Engineer: The target is RimP, a ribosome maturation factor from Corynebacterium, and the binder is a helical miniprotein of 93 residues.

Target sequence: MTTETFLEPGSLEVLRSLVGERLLAYGTDLELDDGVGAFGAWLQLESGWVSLEFVEEVVDFDAADAGFESVESVLTVHPLTWEFPGGDPQELEGTITEIVRVQDRVVAVEKPAETIAWDWWRDSGLRFLLDSGSELLIHCASTIRIEVVMRAGPAGTVEPEPIARGTHQSGEKRRYEHERREAPLR

Starting binder: MVYVLKVVLKILRRLRRLQRNKGFDFEEELEKLKEVIEKRKKFYKKKGNKEAAEYMELLLFLAENIDDFDFDELIEIAEEKLKEEEEEEERRR

Modelled complex:
Amino acid sequence: MTTETFLEPGSLEVLRSLVGERLLAYGTDLELDDGVGAFGAWLQLESGWVSLEFVEEVVDFDAADAGFESVESVLTVHPLTWEFPGGDPQELEGTITEIVRVQDRVVAVEKPAETIAWDWWRDSGLRFLLDSGSELLIHCASTIRIEVVMRAGPAGTVEPEPIARGTHQSGEKRRYEHERREAPLR
Amino acid sequence: MVYVLKVVLKILRRLRRLQRNKGFDFEEELEKLKEVIEKRKKFYKKKGNKEAAEYMELLLFLAENIDDFDFDELIEIAEEKLKEEEEEEERRR
Repeated sequence: MTTETFLEPGSLEVLRSLVGERLLAYGTDLELDDGVGAFGAWLQLESGWVSLEFVEEVVDFDAADAGFESVESVLTVHPLTWEFPGGDPQELEGTITEIVRVQDRVVAVEKPAETIAWDWWRDSGLRFLLDSGSELLIHCASTIRIEVVMRAGPAGTVEPEPIARGTHQSGEKRRYEHERREAPLR
Repeated sequence: MVYVLKVVLKILRRLRRLQRNKGFDFEEELEKLKEVIEKRKKFYKKKGNKEAAEYMELLLFLAENIDDFDFDELIEIAEEKLKEEEEEEERRR
């Protein structure tokens, strides 16, 4: 049983409109350092400002866990509406030529039968490629701790944070498998 | 103040999750969440937002005493307050 929490059509429309736009700077709703404690990110473009937020949504993984709600961060993208965009901007200039989705997966496998209890894919971040030869990666690797990681560097050199296992750690009754892929914006 | 209340709600829901799902790394994940709250408190103090900093201090207290609270009730209160603040902000436009 596969559950998917991907970018909504409205967010995808915003992202498609960014291809060809000139990026000027980026930041978080906090200070730019290791990303710990940030709940969202923003992009400053010549045409305006865009925010990336991880919004709470109830995700039902498994009927056997009936009565337990999982509230997970779902990535959304929209024009910036924040009164306080956070710390100082980090300058990064270039025309956005491509946007790639970073997708994380967790699979719960029942033991000892080795049957799949549930399978969950999510959009956890975005990679922006610039005509300057740089790229910007914005993602959240954790579902418990809010940590929006932002990394920039030469294209091909920017690595994502390892997937945080959180409450999905293997034990006596269940094994969890984690996976990451990148997908075209669409 | 609307955005700060959204932050408060996100943290409250994470505390509820930790309280309900004490897994193998509960203590480590709780400590990391406290670091998040502390970092935001320092940020709000630096920016002169005393009310936001007080919210973070309250959240630290809740985290330090995580087993003593009903987070469903606290989340409901925070959700009501957020709705009130959103309505006030709309009226000021």

What does the site look like?

Analyst: The binder's first two helices lie across strands and loops, where the target's hydrophobic Leu30, Phe39 and Ile144 sit among charged residues such as Asp29, Glu56 and Arg145. All structures and binding changes here are computed, with nothing measured in a lab.

Engineer: The first step is L18V/F24Y, in helix 1 and the following loop. Would binding be unaffected?

Analyst: Yes, essentially, the prediction says. Binder Leu18 touches target Ile144, while Phe24 only grazes the target. Neither replacement makes a lasting contact, so these positions seem to contribute little. The starting design remains the running best.

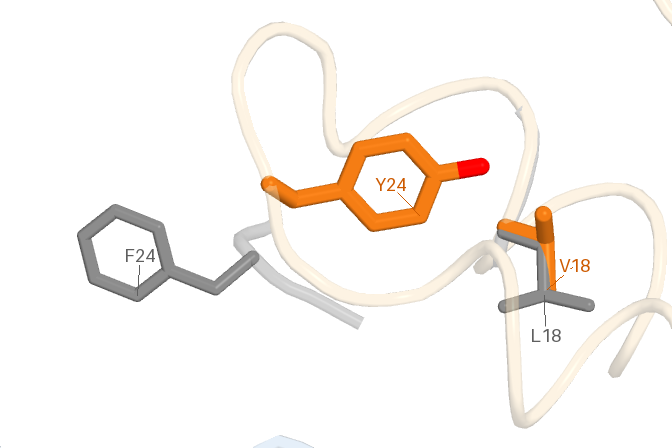
L18V/F24Y with the old binder laid onto the new pose, old side chains gray and new ones orange; target residues, blue in close-ups, are too distant to appear. Throughout, dashed lines are the polar contacts of just the one model drawn; some don't hold up in repeat predictions, and the text doesn't count them.

Engineer: True or false: Y3W, early in helix 1, binds less tightly than the running best.

Analyst: False; it is predicted to bind more tightly. Like tyrosine, tryptophan hydrogen-bonds to target Asp29. It gives up Trp82 but reaches the target's Phe39, Gly40, Glu53, Phe84 and Pro85, so the larger ring probably fills this space better. Y3W carries forward.

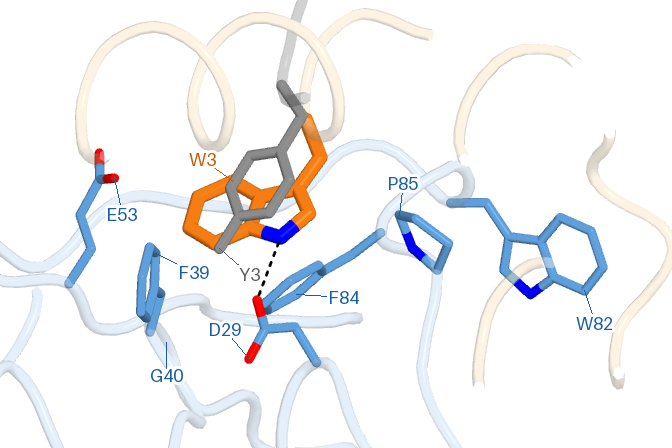
Y3W with target Asp29, Phe39, Gly40, Glu53 and Pro85.

Engineer: Claim: V7F/K47R/E89F, in helices 1, 2 and 4, makes a better binder. Agree?

Analyst: Disagree; predicted binding is worse. Phe7 adds target Ile146, Arg47 forms a salt bridge with target Asp88, and Phe89 meets target Trp82. However, binder Ile11 and Val36 lose target Phe39. The bulkier Phe7 may crowd them out, though no edit is isolated.

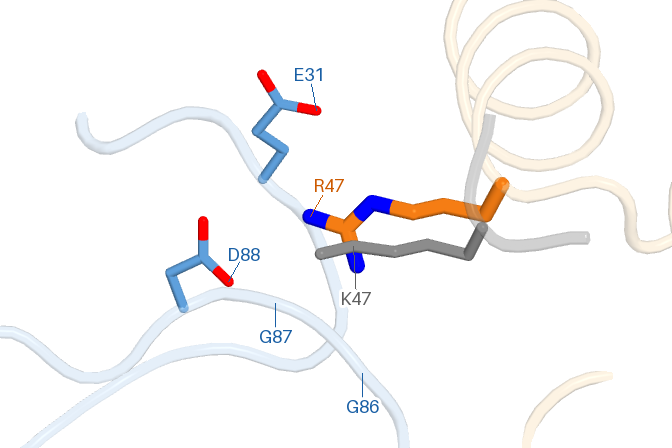
K47R with target Glu31, Gly86, Gly87 and Asp88.

Engineer: Is R13V, in helix 1, neutral for binding?

Analyst: No, it's predicted to be detrimental. Valine still touches target Glu56 but cannot keep arginine's salt bridge, and binder Lys10 loses its own with target Glu72. This acidic patch appears to favor a long, positive side chain.

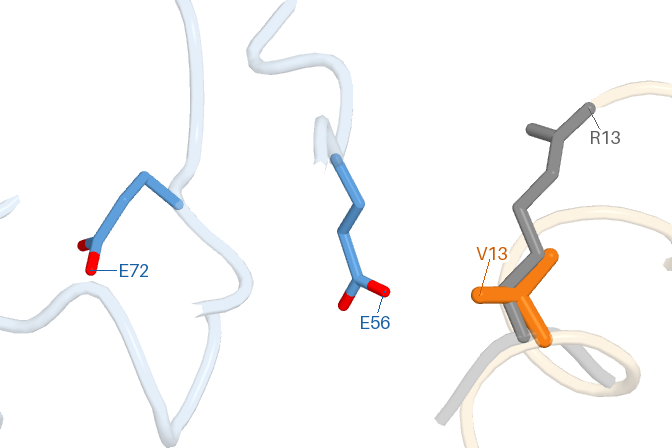
R13V with target Glu56 and Glu72.

Engineer: Is D25F/R40Q, in the loop and helix 2, a weaker or stronger partner?

Analyst: Far weaker, it appears, with no reliable placement predicted. Binder Asp25 is peripheral, whereas Arg40 pairs with target Asp29, touches Leu30 and hydrogen-bonds to the Gly37 backbone. Losing those is a plausible cause, but either edit could be responsible.

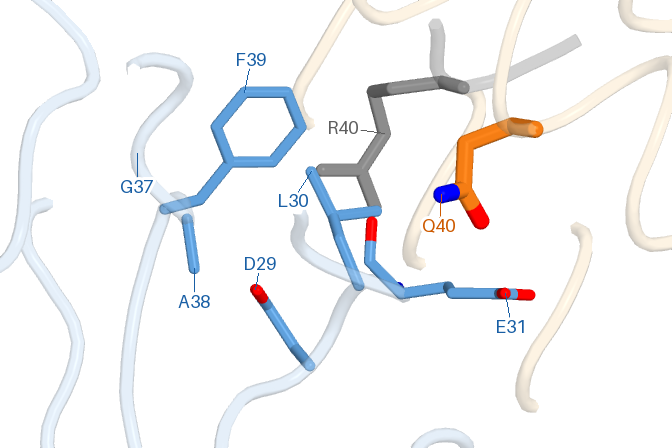
R40Q with target Asp29, Leu30, Gly37 and Phe39.

Engineer: Does R14K/E29Y, one edit in each interface helix, compromise recognition?

Analyst: Yes, severely in the prediction, which again finds no dependable pose. Binder Arg14 hydrogen-bonds to the backbone of target Ile144, and binder Glu29 pairs with target Arg145. Tyrosine lacks that negative charge and lysine has less reach, so both holds on this loop may fail.

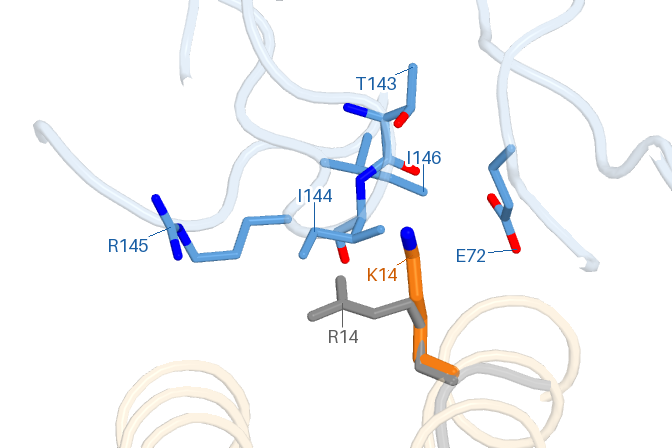
R14K laid onto the earlier design's pose, with target Thr143, Ile144, Arg145 and Ile146.

Engineer: Would R14I/K32H, in the same two helices, leave binding unaffected?

Analyst: No, predicted binding rises. Ile14 trades the backbone hydrogen bond for contact with the target's Phe39, Arg145 and Ile146. Binder Lys32 sits uncomfortably near the equally positive target Arg145; histidine keeps that contact, largely without the charge, and hydrogen-bonds to Glu147. Either edit could be helping, and both carry forward.

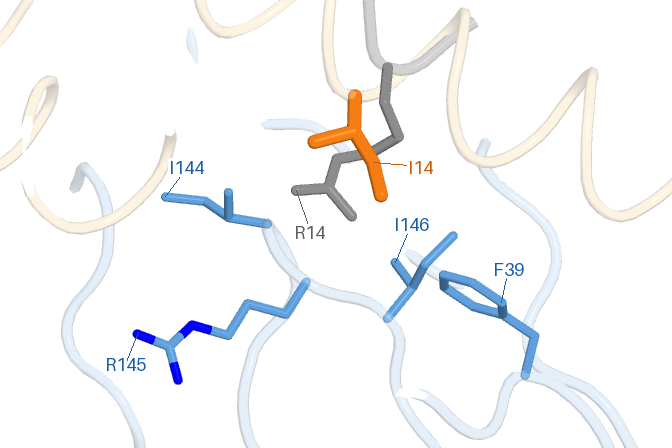
R14I with target Phe39, Ile144, Arg145 and Ile146.

Engineer: True or false: R17K/F43Y, in helices 1 and 2, binds less tightly.

Analyst: False; predicted binding is roughly equal. Lys17 loses arginine's hydrogen bond to the target Val71 backbone but touches Ser70 and Ile144. Tyr43 stays against target Leu30 and gains a hydrogen bond to the Gly87 backbone. These conservative exchanges may balance out, and neither is kept.

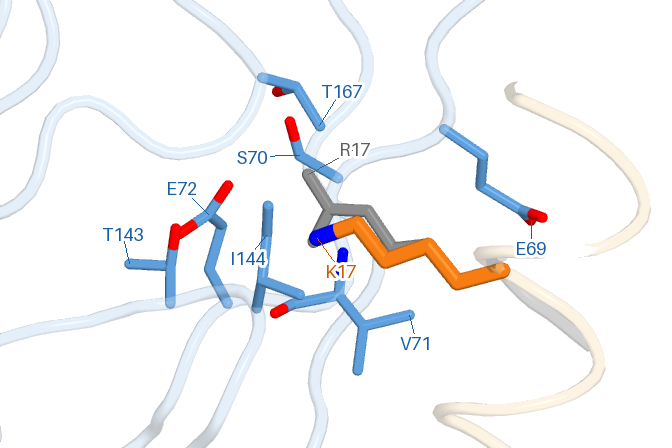
R17K with target Ser70, Val71 and Ile144.

Engineer: Claim: W3F improves on the running best. Agree?

Analyst: Disagree; it is expected to bind worse. Phenylalanine cannot hydrogen-bond to target Asp29, and it loses the target's Phe39, Gly40 and Glu53. Since tyrosine also trails tryptophan, ring size probably matters, perhaps together with the hydrogen bond.

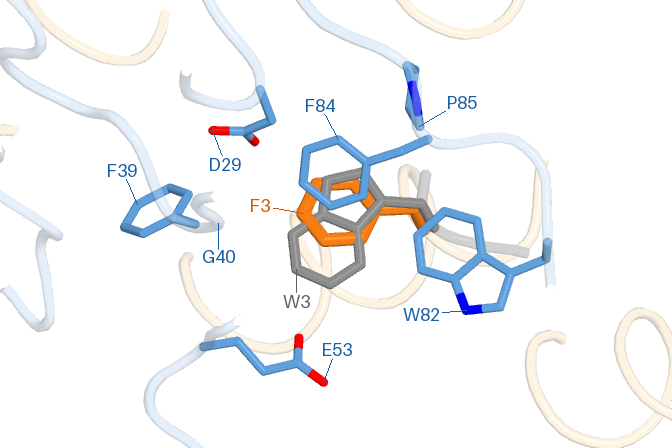
W3F with target Asp29, Phe39, Gly40, Glu53 and Trp82.

Engineer: Is W3Y/R40Q a neutral change?

Analyst: No, it's highly detrimental in the model. Tyr3 retains only target Asp29. Gln40 retains only target Leu30, losing the salt bridge, the backbone hydrogen bond and Phe39. Both edits withdraw from target Phe39, and their costs may add up.

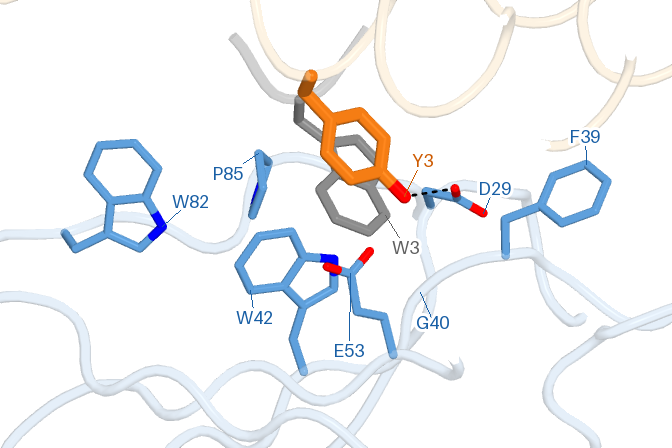
W3Y with target Asp29, Phe39, Gly40 and Glu53.

Engineer: Does R16L, in helix 1, make a weaker or stronger partner?

Analyst: Apparently neither, by prediction. Arginine merely brushes target Glu56, and leucine merely brushes target Glu69. The position seems too peripheral for its charge to matter, so the running best stands.

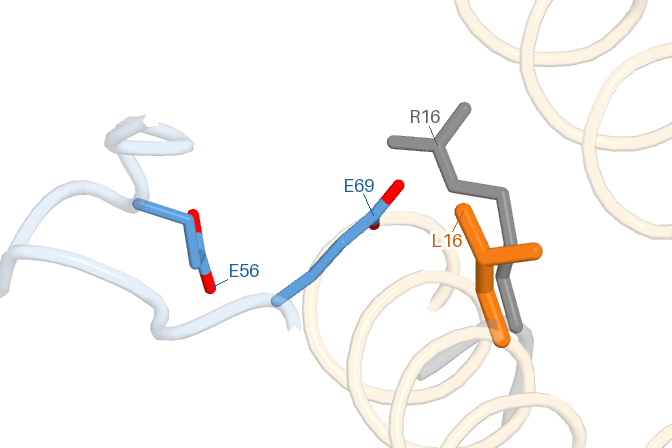
R16L with target Glu56 and Glu69.

Engineer: Does K10N/N21R/R40F, spanning helix 1, the loop and helix 2, compromise recognition?

Analyst: No, predicted recognition improves. Asn10 gives up lysine's salt bridge with target Glu53, but hydrogen-bonds to the backbone of Glu56 as well as Phe54. Arg21 reaches target Phe68. Phe40 exchanges arginine's polar bonds for a hydrophobic fit against the target's Leu30, Ala38 and Phe39, so a charge there is evidently dispensable. Binder Arg13 switches to target Glu57, and Arg17 takes over Glu56. All three edits carry forward.

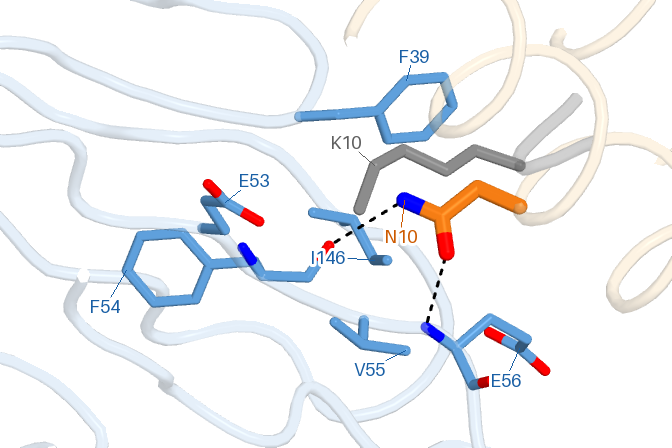
K10N with target Phe39, Glu53, Phe54, Val55 and Glu56.

Engineer: Would N10K alone leave binding unaffected?

Analyst: No, predicted binding drops sharply. Lysine keeps the hydrogen bond to target Phe54 but loses Val55 and the Glu56 backbone, and the salt bridges from binder Arg13 and Arg17 disappear. This isolates Asn10 as important in this design, probably because its short amide fits the strand edge and positions its neighbors.

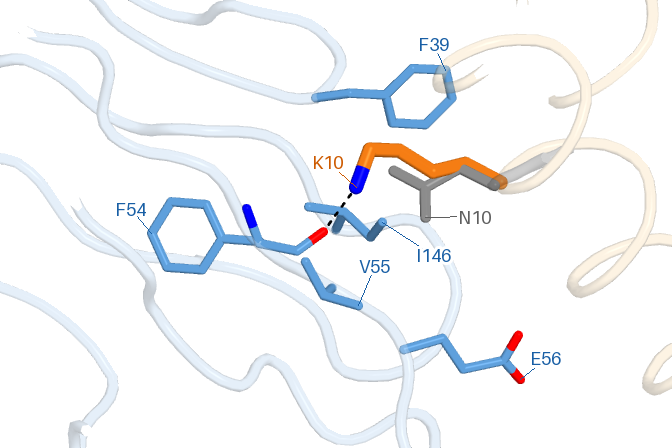
N10K with target Phe39, Phe54, Val55, Glu56 and Ile146.

Engineer: True or false: F43A, in helix 2, binds less tightly.

Analyst: True, much less tightly in the prediction. The ring lies against the target's Leu30 and Gly86, while alanine keeps only Leu30. The pose shifts, and binder Trp3, Asn10 and Arg13 all lose contacts, suggesting that this ring braces the whole interface.

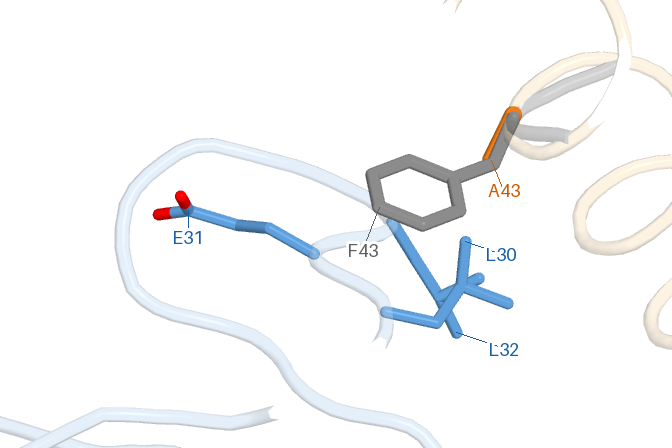
F43A with the old binder laid onto the new pose, beside target Leu30, Glu31 and Leu32.

Engineer: Claim: V36I/K39R/F40H, all in helix 2, binds better. Agree?

Analyst: Disagree; the model has it binding worse. Ile36 and Arg39 both leave target Leu32, although Ile36 finds target Phe39 and Arg39 pairs with target Asp34. His40 loses target Ala38, and binder Arg13 loses its salt bridge. A polar ring may suit this hydrophobic patch less well, but the edits cannot be separated.

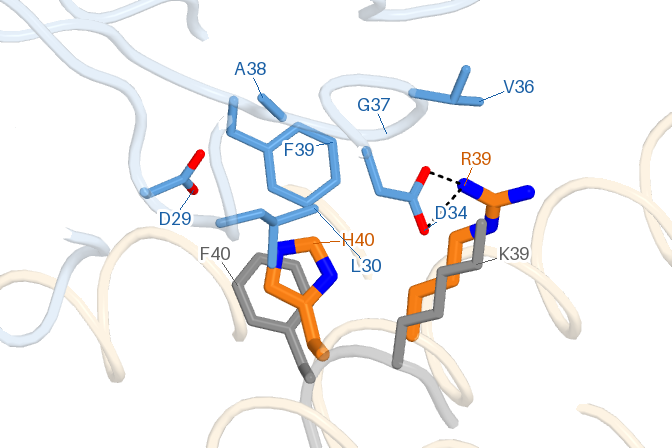
F40H and K39R with target Leu30, Asp34, Val36, Ala38 and Phe39.

Engineer: Is I14H/R17A, in helix 1, neutral?

Analyst: No, it's predicted to hurt. His14 hydrogen-bonds to target Glu56 and the Ile144 backbone, but loses Phe39. Ala17 keeps target Val71 while giving up the Glu56 salt bridge and the Ile144 hydrogen bond. The new polar contacts apparently do not repay those losses.

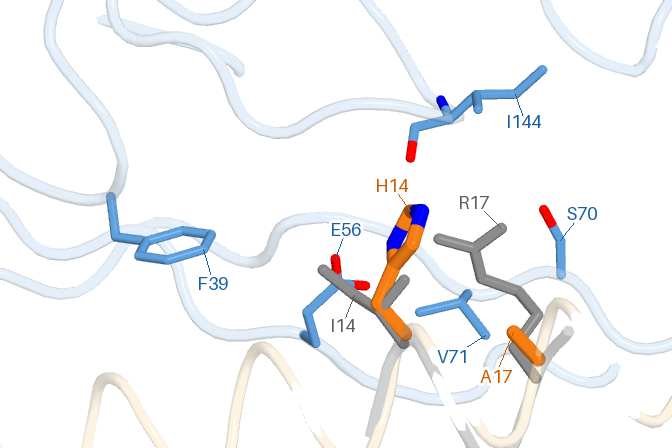
R17A and I14H with target Phe39, Glu56, Val71 and Ile144.

Engineer: Which design is best overall?

Analyst: The one carrying Y3W/K10N/R14I/N21R/K32H/R40F. It is predicted to bind far better than the start, with a confidently modelled interface.

Final binder: MVWVLKVVLNILRILRRLQRRKGFDFEEELEHLKEVIEKFKKFYKKKGNKEAAEYMELLLFLAENIDDFDFDELIEIAEEKLKEEEEEEERRR

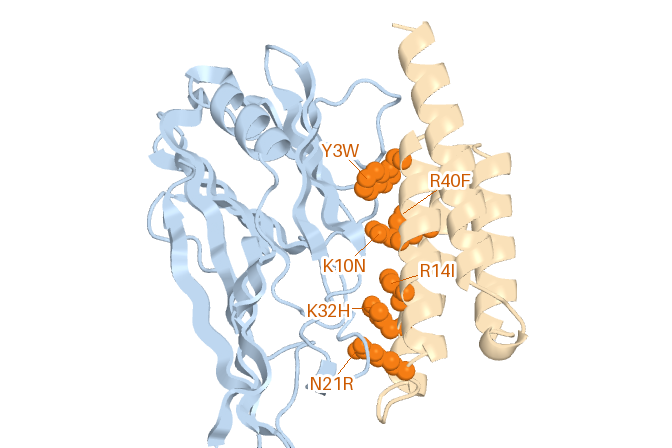
The final complex, target pale blue and binder pale orange, with side chains that differ from the start as orange spheres.

Engineer: What does this target want from a binder?

Analyst: The predictions favor hydrophobic side chains around target Phe39 and Leu30, bordered by well-placed polar ones. The clearest preferences on the binder are tryptophan at 3, asparagine at 10 for the strand backbone, arginine at 13 for the acidic patch, and an aromatic ring at 43. Support for Ile14, Arg17, Arg21, Glu29, His32 and Phe40 is less direct, since those positions change only in combination.

The predictions argue against smaller rings at 3, lysine at 10 in the final design, valine at 13 and alanine at 43. More tentatively, they disfavor bulk at 7, glutamine at 40 and a positive charge facing target Arg145. Binder positions 16, 18 and 24 appear to tolerate the changes tried.